# Substitutions in a minibinder against a thioesterase domain-containing protein

A tryptophan on a β-strand is the landmark of this binding site, offering both a broad aromatic face and a ring NH that can donate a hydrogen bond. It belongs to a thioesterase domain-containing protein from Alphaproteobacteria, here the target of a 64-residue minibinder.

Target sequence: MCRMTTDLPKPPPHPKQLGEADLLDGWIVGESHFYLLRVQYEDTDAGGIVYHSNYISFAERARSACLRCLDIRQEDALAALQGGDETAVMLVVRRVEVDFVMAAGLGTPLCVETRMLKLGGASMKLQQTITNFENGHILARLLVDIGCVAPNLDGGKRPRRMPSVLADRLRQALSD

Starting binder: MEPKYVSLYFLVEKGDDIEEYKARFPASGMTDEQIERKAEQISKAMLKIFENDGKKLLGEYVVR

The two are predicted to dock like this:
Amino acid sequence: MCRMTTDLPKPPPHPKQLGEADLLDGWIVGESHFYLLRVQYEDTDAGGIVYHSNYISFAERARSACLRCLDIRQEDALAALQGGDETAVMLVVRRVEVDFVMAAGLGTPLCVETRMLKLGGASMKLQQTITNFENGHILARLLVDIGCVAPNLDGGKRPRRMPSVLADRLRQALSD
Amino acid sequence: MEPKYVSLYFLVEKGDDIEEYKARFPASGMTDEQIERKAEQISKAMLKIFENDGKKLLGEYVVR
């Protein structure tokens, strides 16, 4: 028997407004951030297998989600840079090393685990592991070197010491 | 009014070792139902992750 569960009429909720939004940006347990996604058509080749380069994109999404879990909003940082805020910085990937371990197909649920191996004054090193969420098989391992930079007058970017608020949040959440 | 956090603890067994894992999320402005739902979703995901890692979830609890 389907029971009407509400005492007052409501419009039907959009699916993303309920269960899916609870973990939209992933979550942090211990020193790891976890992020879930599902392989879509656009991620695969004609044979339905994930293009290798898309593991790098999945990892990037997870890093962005991790920052948001730490209340660090990339759009606010971008707006500060575009508004000429001299204290604004950006985090950029300087190097990615990837070990491609196993293929994944269309519809596979993925889990990206992100850990911080090292935090420097203007840099950090992350380890990211992408697994098949159904069975735990490792699909890819990544080592990611990230730099903290600010724009200079000629349009280039120069290293900039990470703001203490950002560094403190990273330490509290992802390391000891 | 202080910021509200919810902590979720997992007691986990791997071999002879017992480990405790902590999740903590901001809950300011969340109802009790929203807190319970988020904790449940995290627990469900972590149960799967622990099992995939060959770990046994022994118990869990929420601190509000």
């Amino acid at each position: 028997m389907c029971r009407m569960t509400t005492d007052l009429p409501k419009p039907p909720p959009h699916p993303k407004q309920l269960g899916e939004a609870d973990l939209l940006d992933g979550w942090i347990v211990g020193e790891s951030h976890f992020y879930l996604l599902r392989v879509q058509y656009e991620d695969t080749d004609a044979g339905g297998i994930v293009y290798h380069s898309n593991y790098i994109s999945f990892a990037e999404r997870a890093r962005s989600a991790c920052l948001r879990c730490l209340d660090i909003r990339q759009e606010d940082a971008l707006a500060a840079l575009q508004g000429g805020d001299e204290t604004a910085v950006m985090l950029v990937v300087r190097r990615v090393e990837v070990d491609f371990v196993m293929a994944a197909g269309l519809g596979t649920p993925l889990c990206v685990e992100t850990r911080m191996l090292k935090l420097g004054g203007a840099s950090m090193k992350l380890q990211q592991t992408i697994t098949n969420f159904e069975n735990g098989h490792i699909l890819a391992r990544l080592l990611v070197d990230i730099g903290c930079v600010a724009p200079n007058l000629d349009g280039g970017k120069r290293p900039r010491r990470m703001p203490s608020v950002l560094a403190d949040r990273l330490r509290q959440a992802l390391s000891d | 009014m202080e910021p509200k956090y919810v902590s979720l603890y997992f007691l986990v067994e791997k071999g002879d070792d017992i480990e405790e894992y902590k999740a903590r999320f901001p809950a300011s402005g969340m109802t009790d139902e929203q807190i319970e739902r988020k904790a449940e979703q995290i627990s469900k995901a972590m149960l799967k992750i622990f099992e995939n890692d060959g770990k046994k979830l022994l118990g869990e609890y929420v601190v509000r």

Initially, the binder's helix lies across target L23, W27 and F34 and reaches the target loop from F133 to G136. Its first two strands gather around target V29. All structures and binding effects described here are computed predictions, not experimental findings.

In each round, a script makes substitutions in the incumbent, the best binder so far.

## Round 1: M46→Q and K48→Q

In the binder's helix, M46 rests against target W27, V29 and F34, while K48 touches target F133 and E134 and hydrogen-bonds to the latter's backbone. With glutamine at both positions, the design is predicted to perform better than the start and becomes the incumbent.

Q46 hydrogen-bonds to W27 and still touches V29, and Q48 keeps the F133 contact and the backbone bond. Giving the tryptophan's NH a polar partner plausibly helps, although this round cannot separate the substitutions.

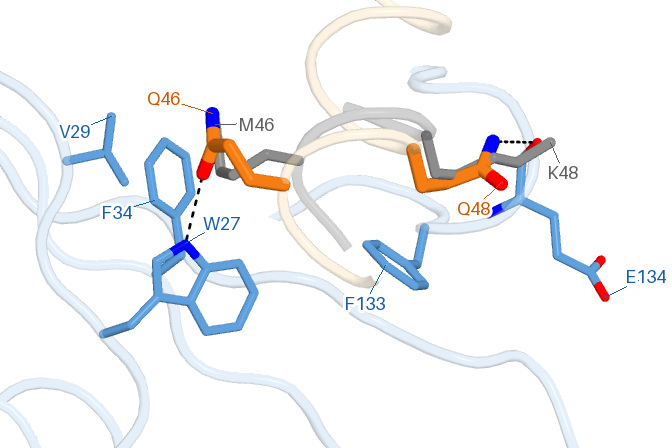
M46→Q and K48→Q beside target W27, V29, F34, F133 and E134, with old side chains gray, new ones orange and target residues blue. Only one of the repeated predictions is pictured each time, with dashes for its possible hydrogen bonds; a bond that most other predictions lack is treated as absent in the text.

## Round 2: A45→Y and Q46→V

Both helix positions face target W27, A45 through packing and Q46 through its hydrogen bond. The variant's modelled hold is far looser than the incumbent's, and it is discarded.

The complex cannot be placed reliably, so its contacts are unknown. Tyrosine may be too bulky here, and a valine side chain cannot hydrogen-bond.

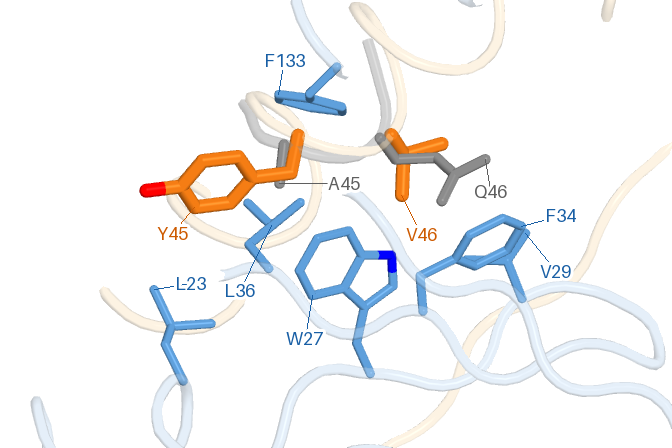
A45→Y and Q46→V near target W27, V29 and F34.

## Round 3: E2→Q and I49→V

Binder loop residue E2 has no lasting partner, whereas helix residue I49 lies against target F34 and F133. By the model's reckoning, the variant binds about as well as the incumbent, which stays.

The binder shifts, Q2 remains free and V49 touches only F34. Shortening this hydrophobic side chain appears tolerable.

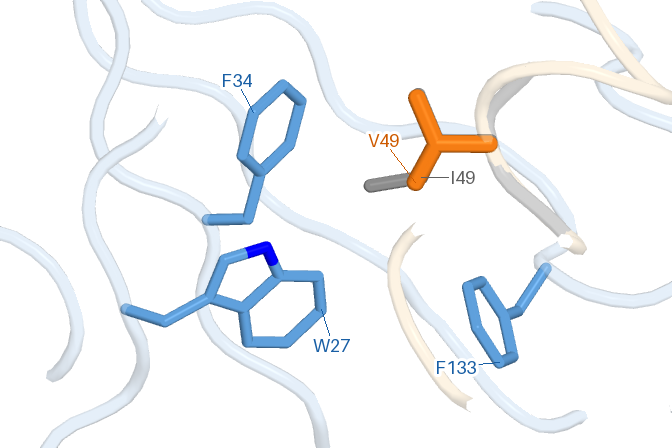
I49→V with target W27, F34 and F133, the old binder overlaid on the new pose.

## Round 4: Q46→M and I49→Y

Q46 supplies the hydrogen bond to target W27, and I49 meets target F34 and F133. Modelled in complex, the variant seems a weaker binder and is dropped.

M46 regains its packing against W27, V29 and F34, while Y49 keeps F34, leaves F133 and hydrogen-bonds to target E113. These gains may not repay the loss of the bond to tryptophan.

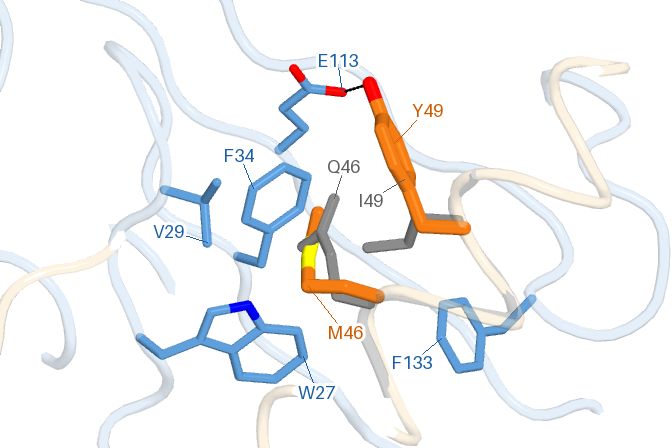
Q46→M and I49→Y with target W27, F34 and E113, the old binder overlaid on the new pose.

## Round 5: Y21→H and A23→L

Y21 and A23, on the binder's second strand, both contact target V29. With these substitutions, predicted binding ranks far below the incumbent's, and neither is kept.

Both new residues retain V29 and L23 reaches target W27, while binder K38 and I49 gain target D22 and C111, respectively. The contacts do not explain the decline, though leucine may crowd the site or histidine may cover V29 less well.

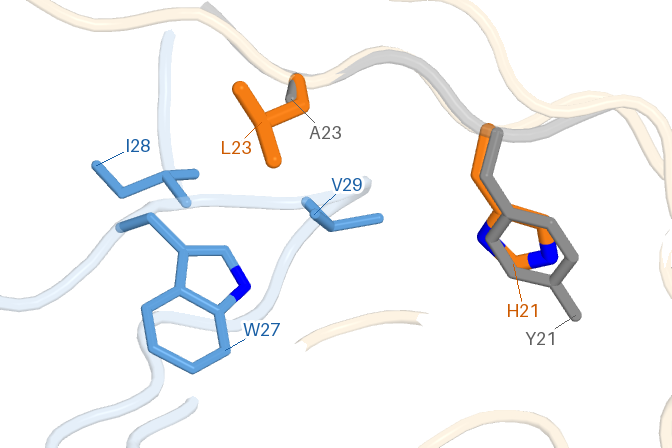
Y21→H and A23→L beside target W27, I28 and V29.

## Round 6: K22→R and A23→V

On the same strand, K22 forms a backbone-to-backbone hydrogen bond with target G30, and A23 touches target V29. If tested, the variant is expected to come out behind the incumbent, which remains.

V23 adds contact with target W27, but R22 loses the bond and only grazes target I28 through G30. The branched valine may hold the two backbones apart.

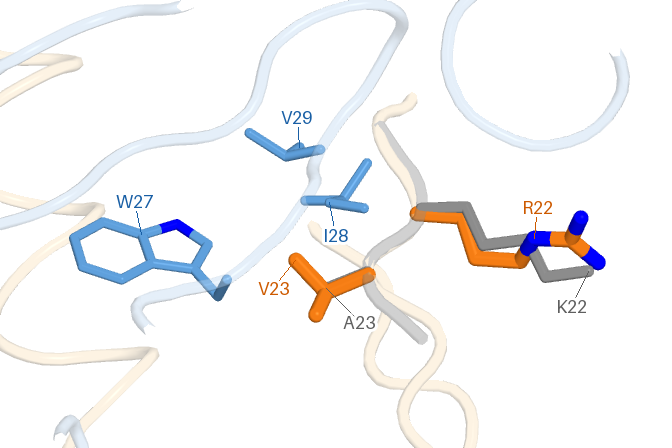
K22→R and A23→V with target W27, I28 and V29, the old binder overlaid on the new pose.

## Round 7: P3→Y and R24→I

Loop residue P3 brushes target D71, and strand residue R24 skims target I28 and Q172. The substituted form is computed to perform on a par with the incumbent and is not adopted.

Y3 meets target D71 and R169, I24 touches target A173 and bonds to I28 backbone to backbone, and binder P26 settles against target C69. These extra contacts bring no evident benefit.

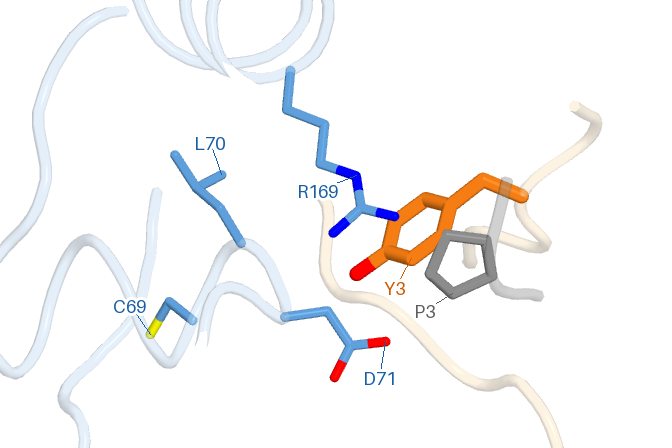
P3→Y near target C69, L70, D71 and R169.

## Round 8: P26→N and D53→R

P26, on the second strand, scarcely reaches target C69, and helix residue D53 has no stable contact. The variant's predicted hold is firmer, making it the new incumbent.

In a shifted pose, N26 hydrogen-bonds to target D71 and R53 forms a salt bridge with target E113. Both suit acidic partners, and removing D53 may also ease charge repulsion. Either substitution, or both, could account for the gain.

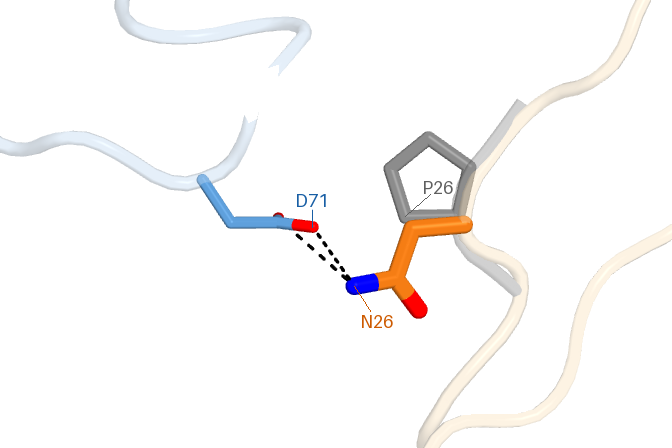
P26→N with target D71, the old binder overlaid on the new pose.

## Round 9: R24→K and Y61→W

R24 makes only glancing contact with target I28 and Q172, and third-strand Y61 has no steady partner. The model rates the variant about as good a binder as the incumbent, which is retained.

Although the pose moves, K24 merely brushes I28 and W61 stays unengaged. These conservative changes probably lie too far from the core to matter.

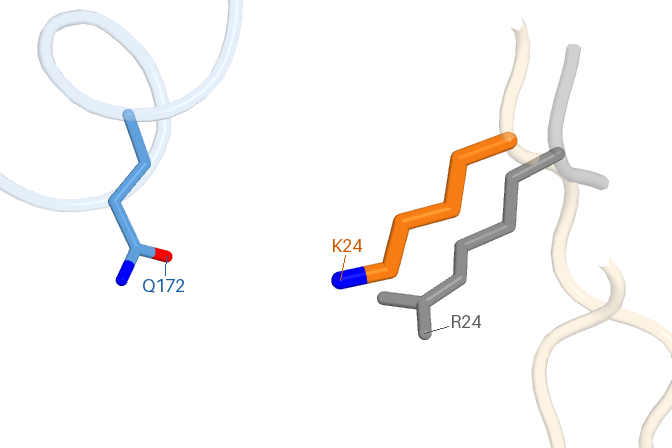
R24→K near target Q172.

## Round 10: A23→V and R24→W

A23 sits against target V29, beside the loosely engaged binder R24. In the modelled complex, the variant appears to bind more weakly and is set aside.

V23 touches target I28 and V29, while W24 finds no lasting partner. The binder shifts, bringing its I49 onto target W27 and its R53 onto target F34. Enlarging position 23 again accompanies a loss, suggesting limited room, although it has not been changed alone.

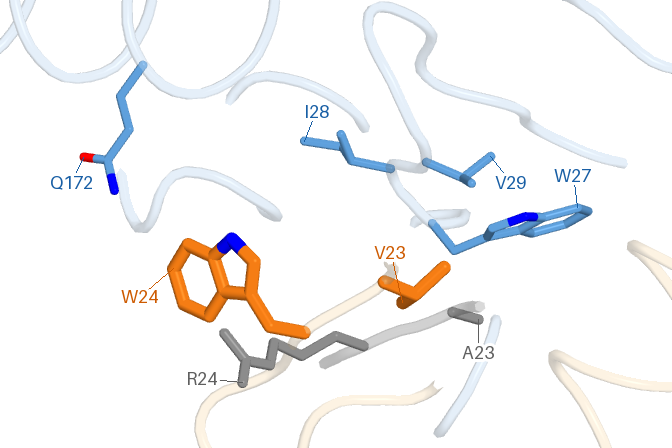
A23→V and R24→W with target W27, I28, V29 and Q172.

## Round 11: K22→R and N52→M

K22 pairs with the backbone of target G30. Helix residue N52 hydrogen-bonds to the backbone of target F133 and touches target N135 and G136. The variant is predicted to rank below the incumbent and is rejected.

R22 keeps its backbone bond this time. M52 lies along the same loop without a hydrogen bond, and binder Q48 switches its bond from target E134 to F133. Losing the asparagine amide is the likelier cost.

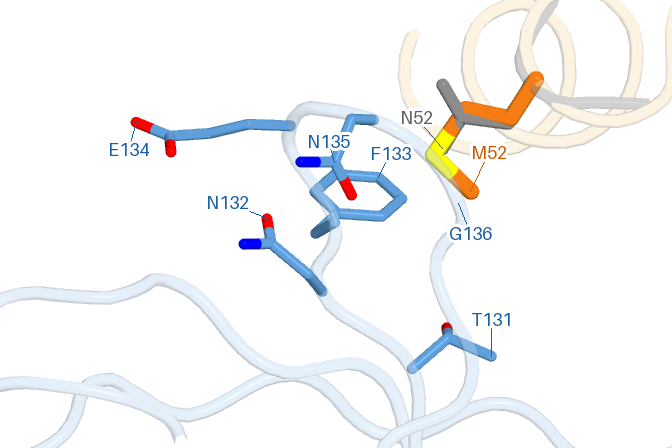
N52→M beside target T131 through G136.

## Round 12: Q41→A and I49→L

Helix residue Q41 bonds to the backbone of target G19 and touches target D22 and L23, while I49 contacts target F34 and F133. In a test, the variant would be expected to finish level with the incumbent, which stays.

The pose shifts, leaving A41 with only L23, while L49 adds target W27 and C111. Either the glutamine's contacts are dispensable or leucine compensates for them.

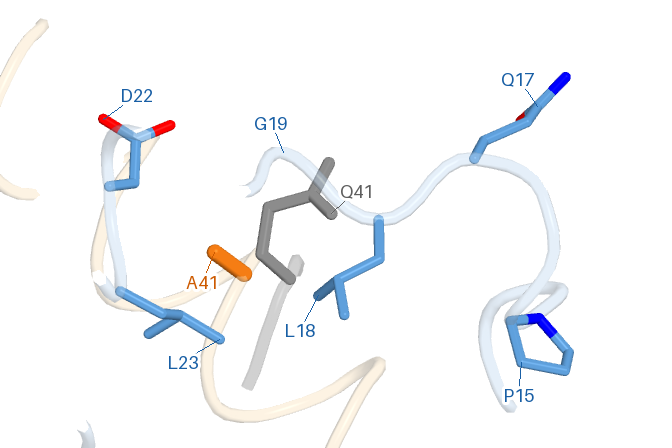
Q41→A near target G19, D22 and L23.

## Round 13: Q46→L and Y61→L

Q46 bonds to target W27 and touches target V29, whereas Y61 has no regular contact. The double-leucine form performs far worse in the prediction and is discarded.

In an altered pose, L46 touches both W27 and V29 but cannot form the hydrogen bond, and L61 remains unengaged. This points to a need for glutamine's amide, although an effect of L61 on the binder's fold is possible.

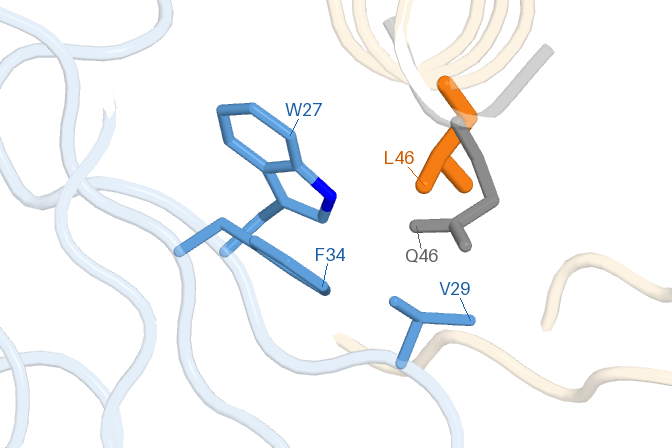
Q46→L beside target W27, V29 and F34.

## Round 14: Q41→A and E60→R

Q41 engages target G19, D22 and L23, while third-strand E60 has no steady partner. Judged against the incumbent, the variant's computed hold is firmer, and both substitutions carry forward.

A41 retains only L23 and R60 makes no stable contact, so the contacts do not explain the gain. An accompanying shift in pose may contribute, as may a more positive binder facing a site with several acidic residues.

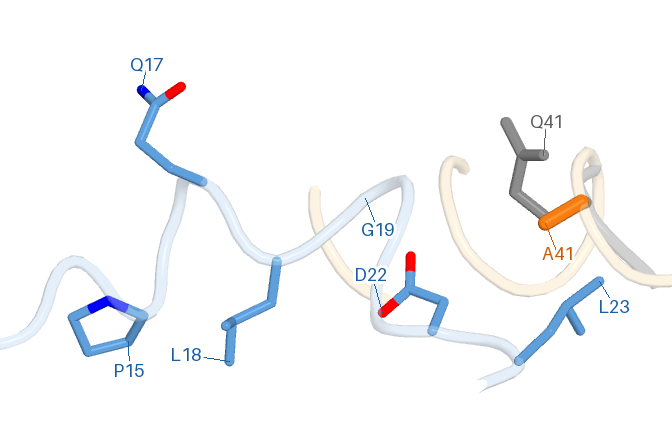
Q41→A with target L18, G19, D22 and L23.

## Round 15: P3→F and Q48→K

P3 now has no persistent contact, and Q48 touches target F133 and bonds to the backbone of target E134. By the model's estimate, the variant roughly matches the incumbent and does not replace it.

F3 stays free, while K48 keeps both interactions and adds packing against E134. Either long polar residue seems to serve, hinting that Q46 mattered more in round 1.

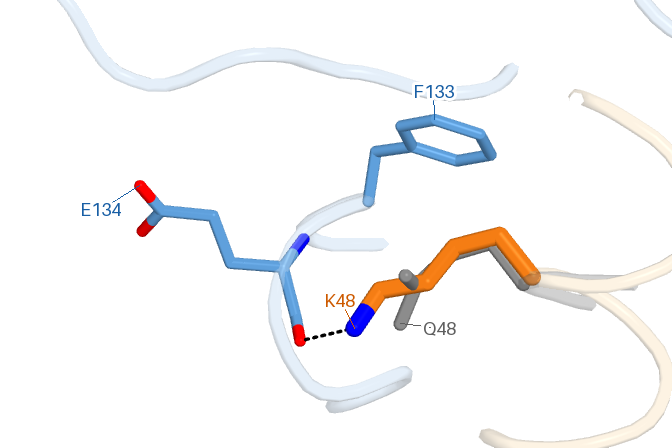
Q48→K beside target F133 and E134.

## Round 16: A41→M and A45→I

These alanines lie one helical turn apart, A41 against target L23 and A45 against target W27. Modelled with the target, the variant looks a much weaker binder and is dropped.

M41 adds target D22, I45 adds target L36 and F133, and the binder moves. The added bulk may keep the helix from seating closely.

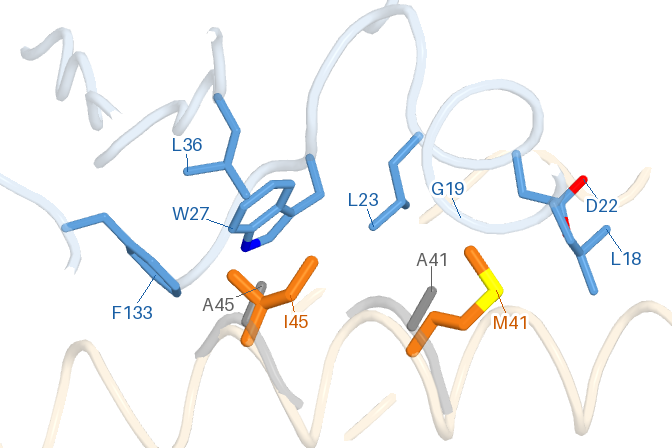
A41→M and A45→I with target D22, L23, W27, L36 and F133.

## Round 17: R37→K and A45→S

Helix residue R37 lightly brushes target K16, Q17, L18 and D22, while A45 rests on target W27. With these substitutions, predicted binding falls below that of the incumbent, which stands.

K37 has no steady contact, and S45 still meets W27. A hydroxyl may be poorly suited to this nonpolar spot, or arginine's longer reach may be missed.

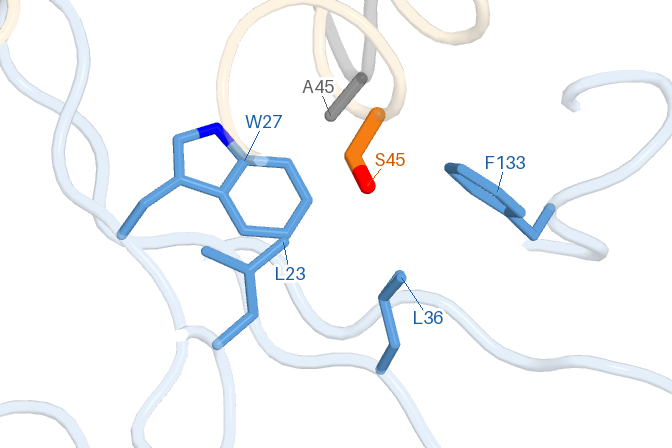
A45→S among target L23, W27, L36 and F133.

## Round 18: A45→I and Q48→I

A45 contacts target W27, and Q48 engages target F133 and the backbone of target E134. If tested, the variant is expected to trail the incumbent, so it is not kept.

I45 touches target L23, W27, L36 and F133, and binder I42 gains L23. I48 keeps F133 but loses the hydrogen bond. That loss, crowding at position 45, or both could be responsible.

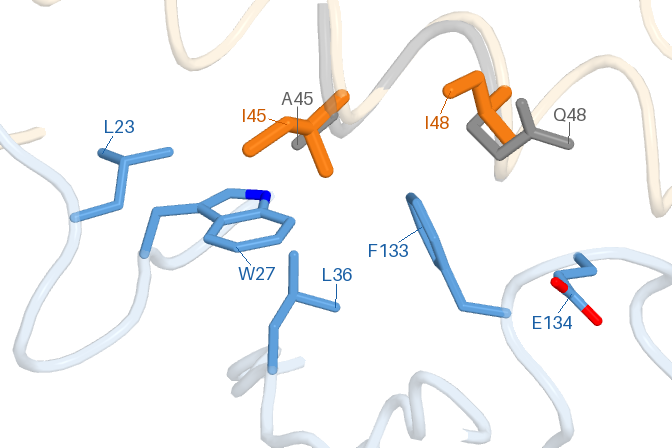
A45→I and Q48→I with target L23, W27, L36, F133 and E134.

## The final design and what the target favors

The best design comes from round 14. It carries P26→N, Q41→A, M46→Q, K48→Q, D53→R and E60→R, and is predicted to bind far better than the start, with a confidently modelled interface.

Final binder: MEPKYVSLYFLVEKGDDIEEYKARFNASGMTDEQIERKAEAISKAQLQIFENRGKKLLGRYVVR

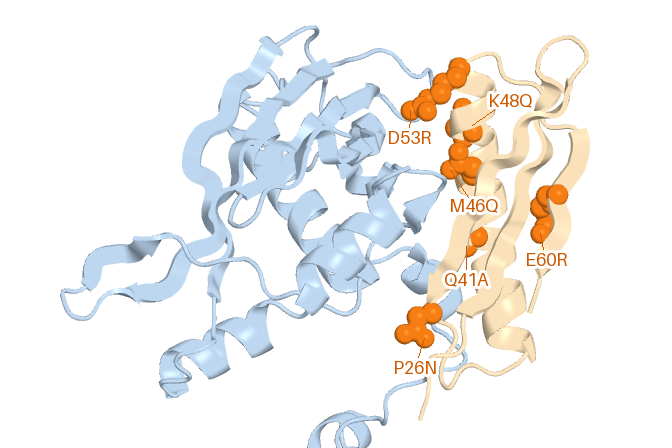
The final complex, with the target pale blue, the binder pale orange and side chains that differ from the start as orange spheres.

Because substitutions come in pairs, preferences at single positions are inferences. Around target W27, the predictions favor a hydrogen-bonding glutamine at binder position 46, a small nonpolar alanine at 45 and packing from I42. Binder F10, Y21 and A23 surround target V29, while binder K22 pairs with the backbone of target G30. Position 49 suits an aliphatic side chain against target F34.

At the rim, the predictions favor polar partners: binder N52 and a glutamine or lysine at 48 for the backbone of target F133 and E134, binder N26 for target D71, and binder R53 for target E113. Binder A41 and R60 are favored together, for unclear reasons.

The predictions disfavor enlarging binder positions 23 or 45, or putting hydrophobic residues in place of the hydrogen-bonding ones at 46, 48 and 52, even when doing so adds contacts.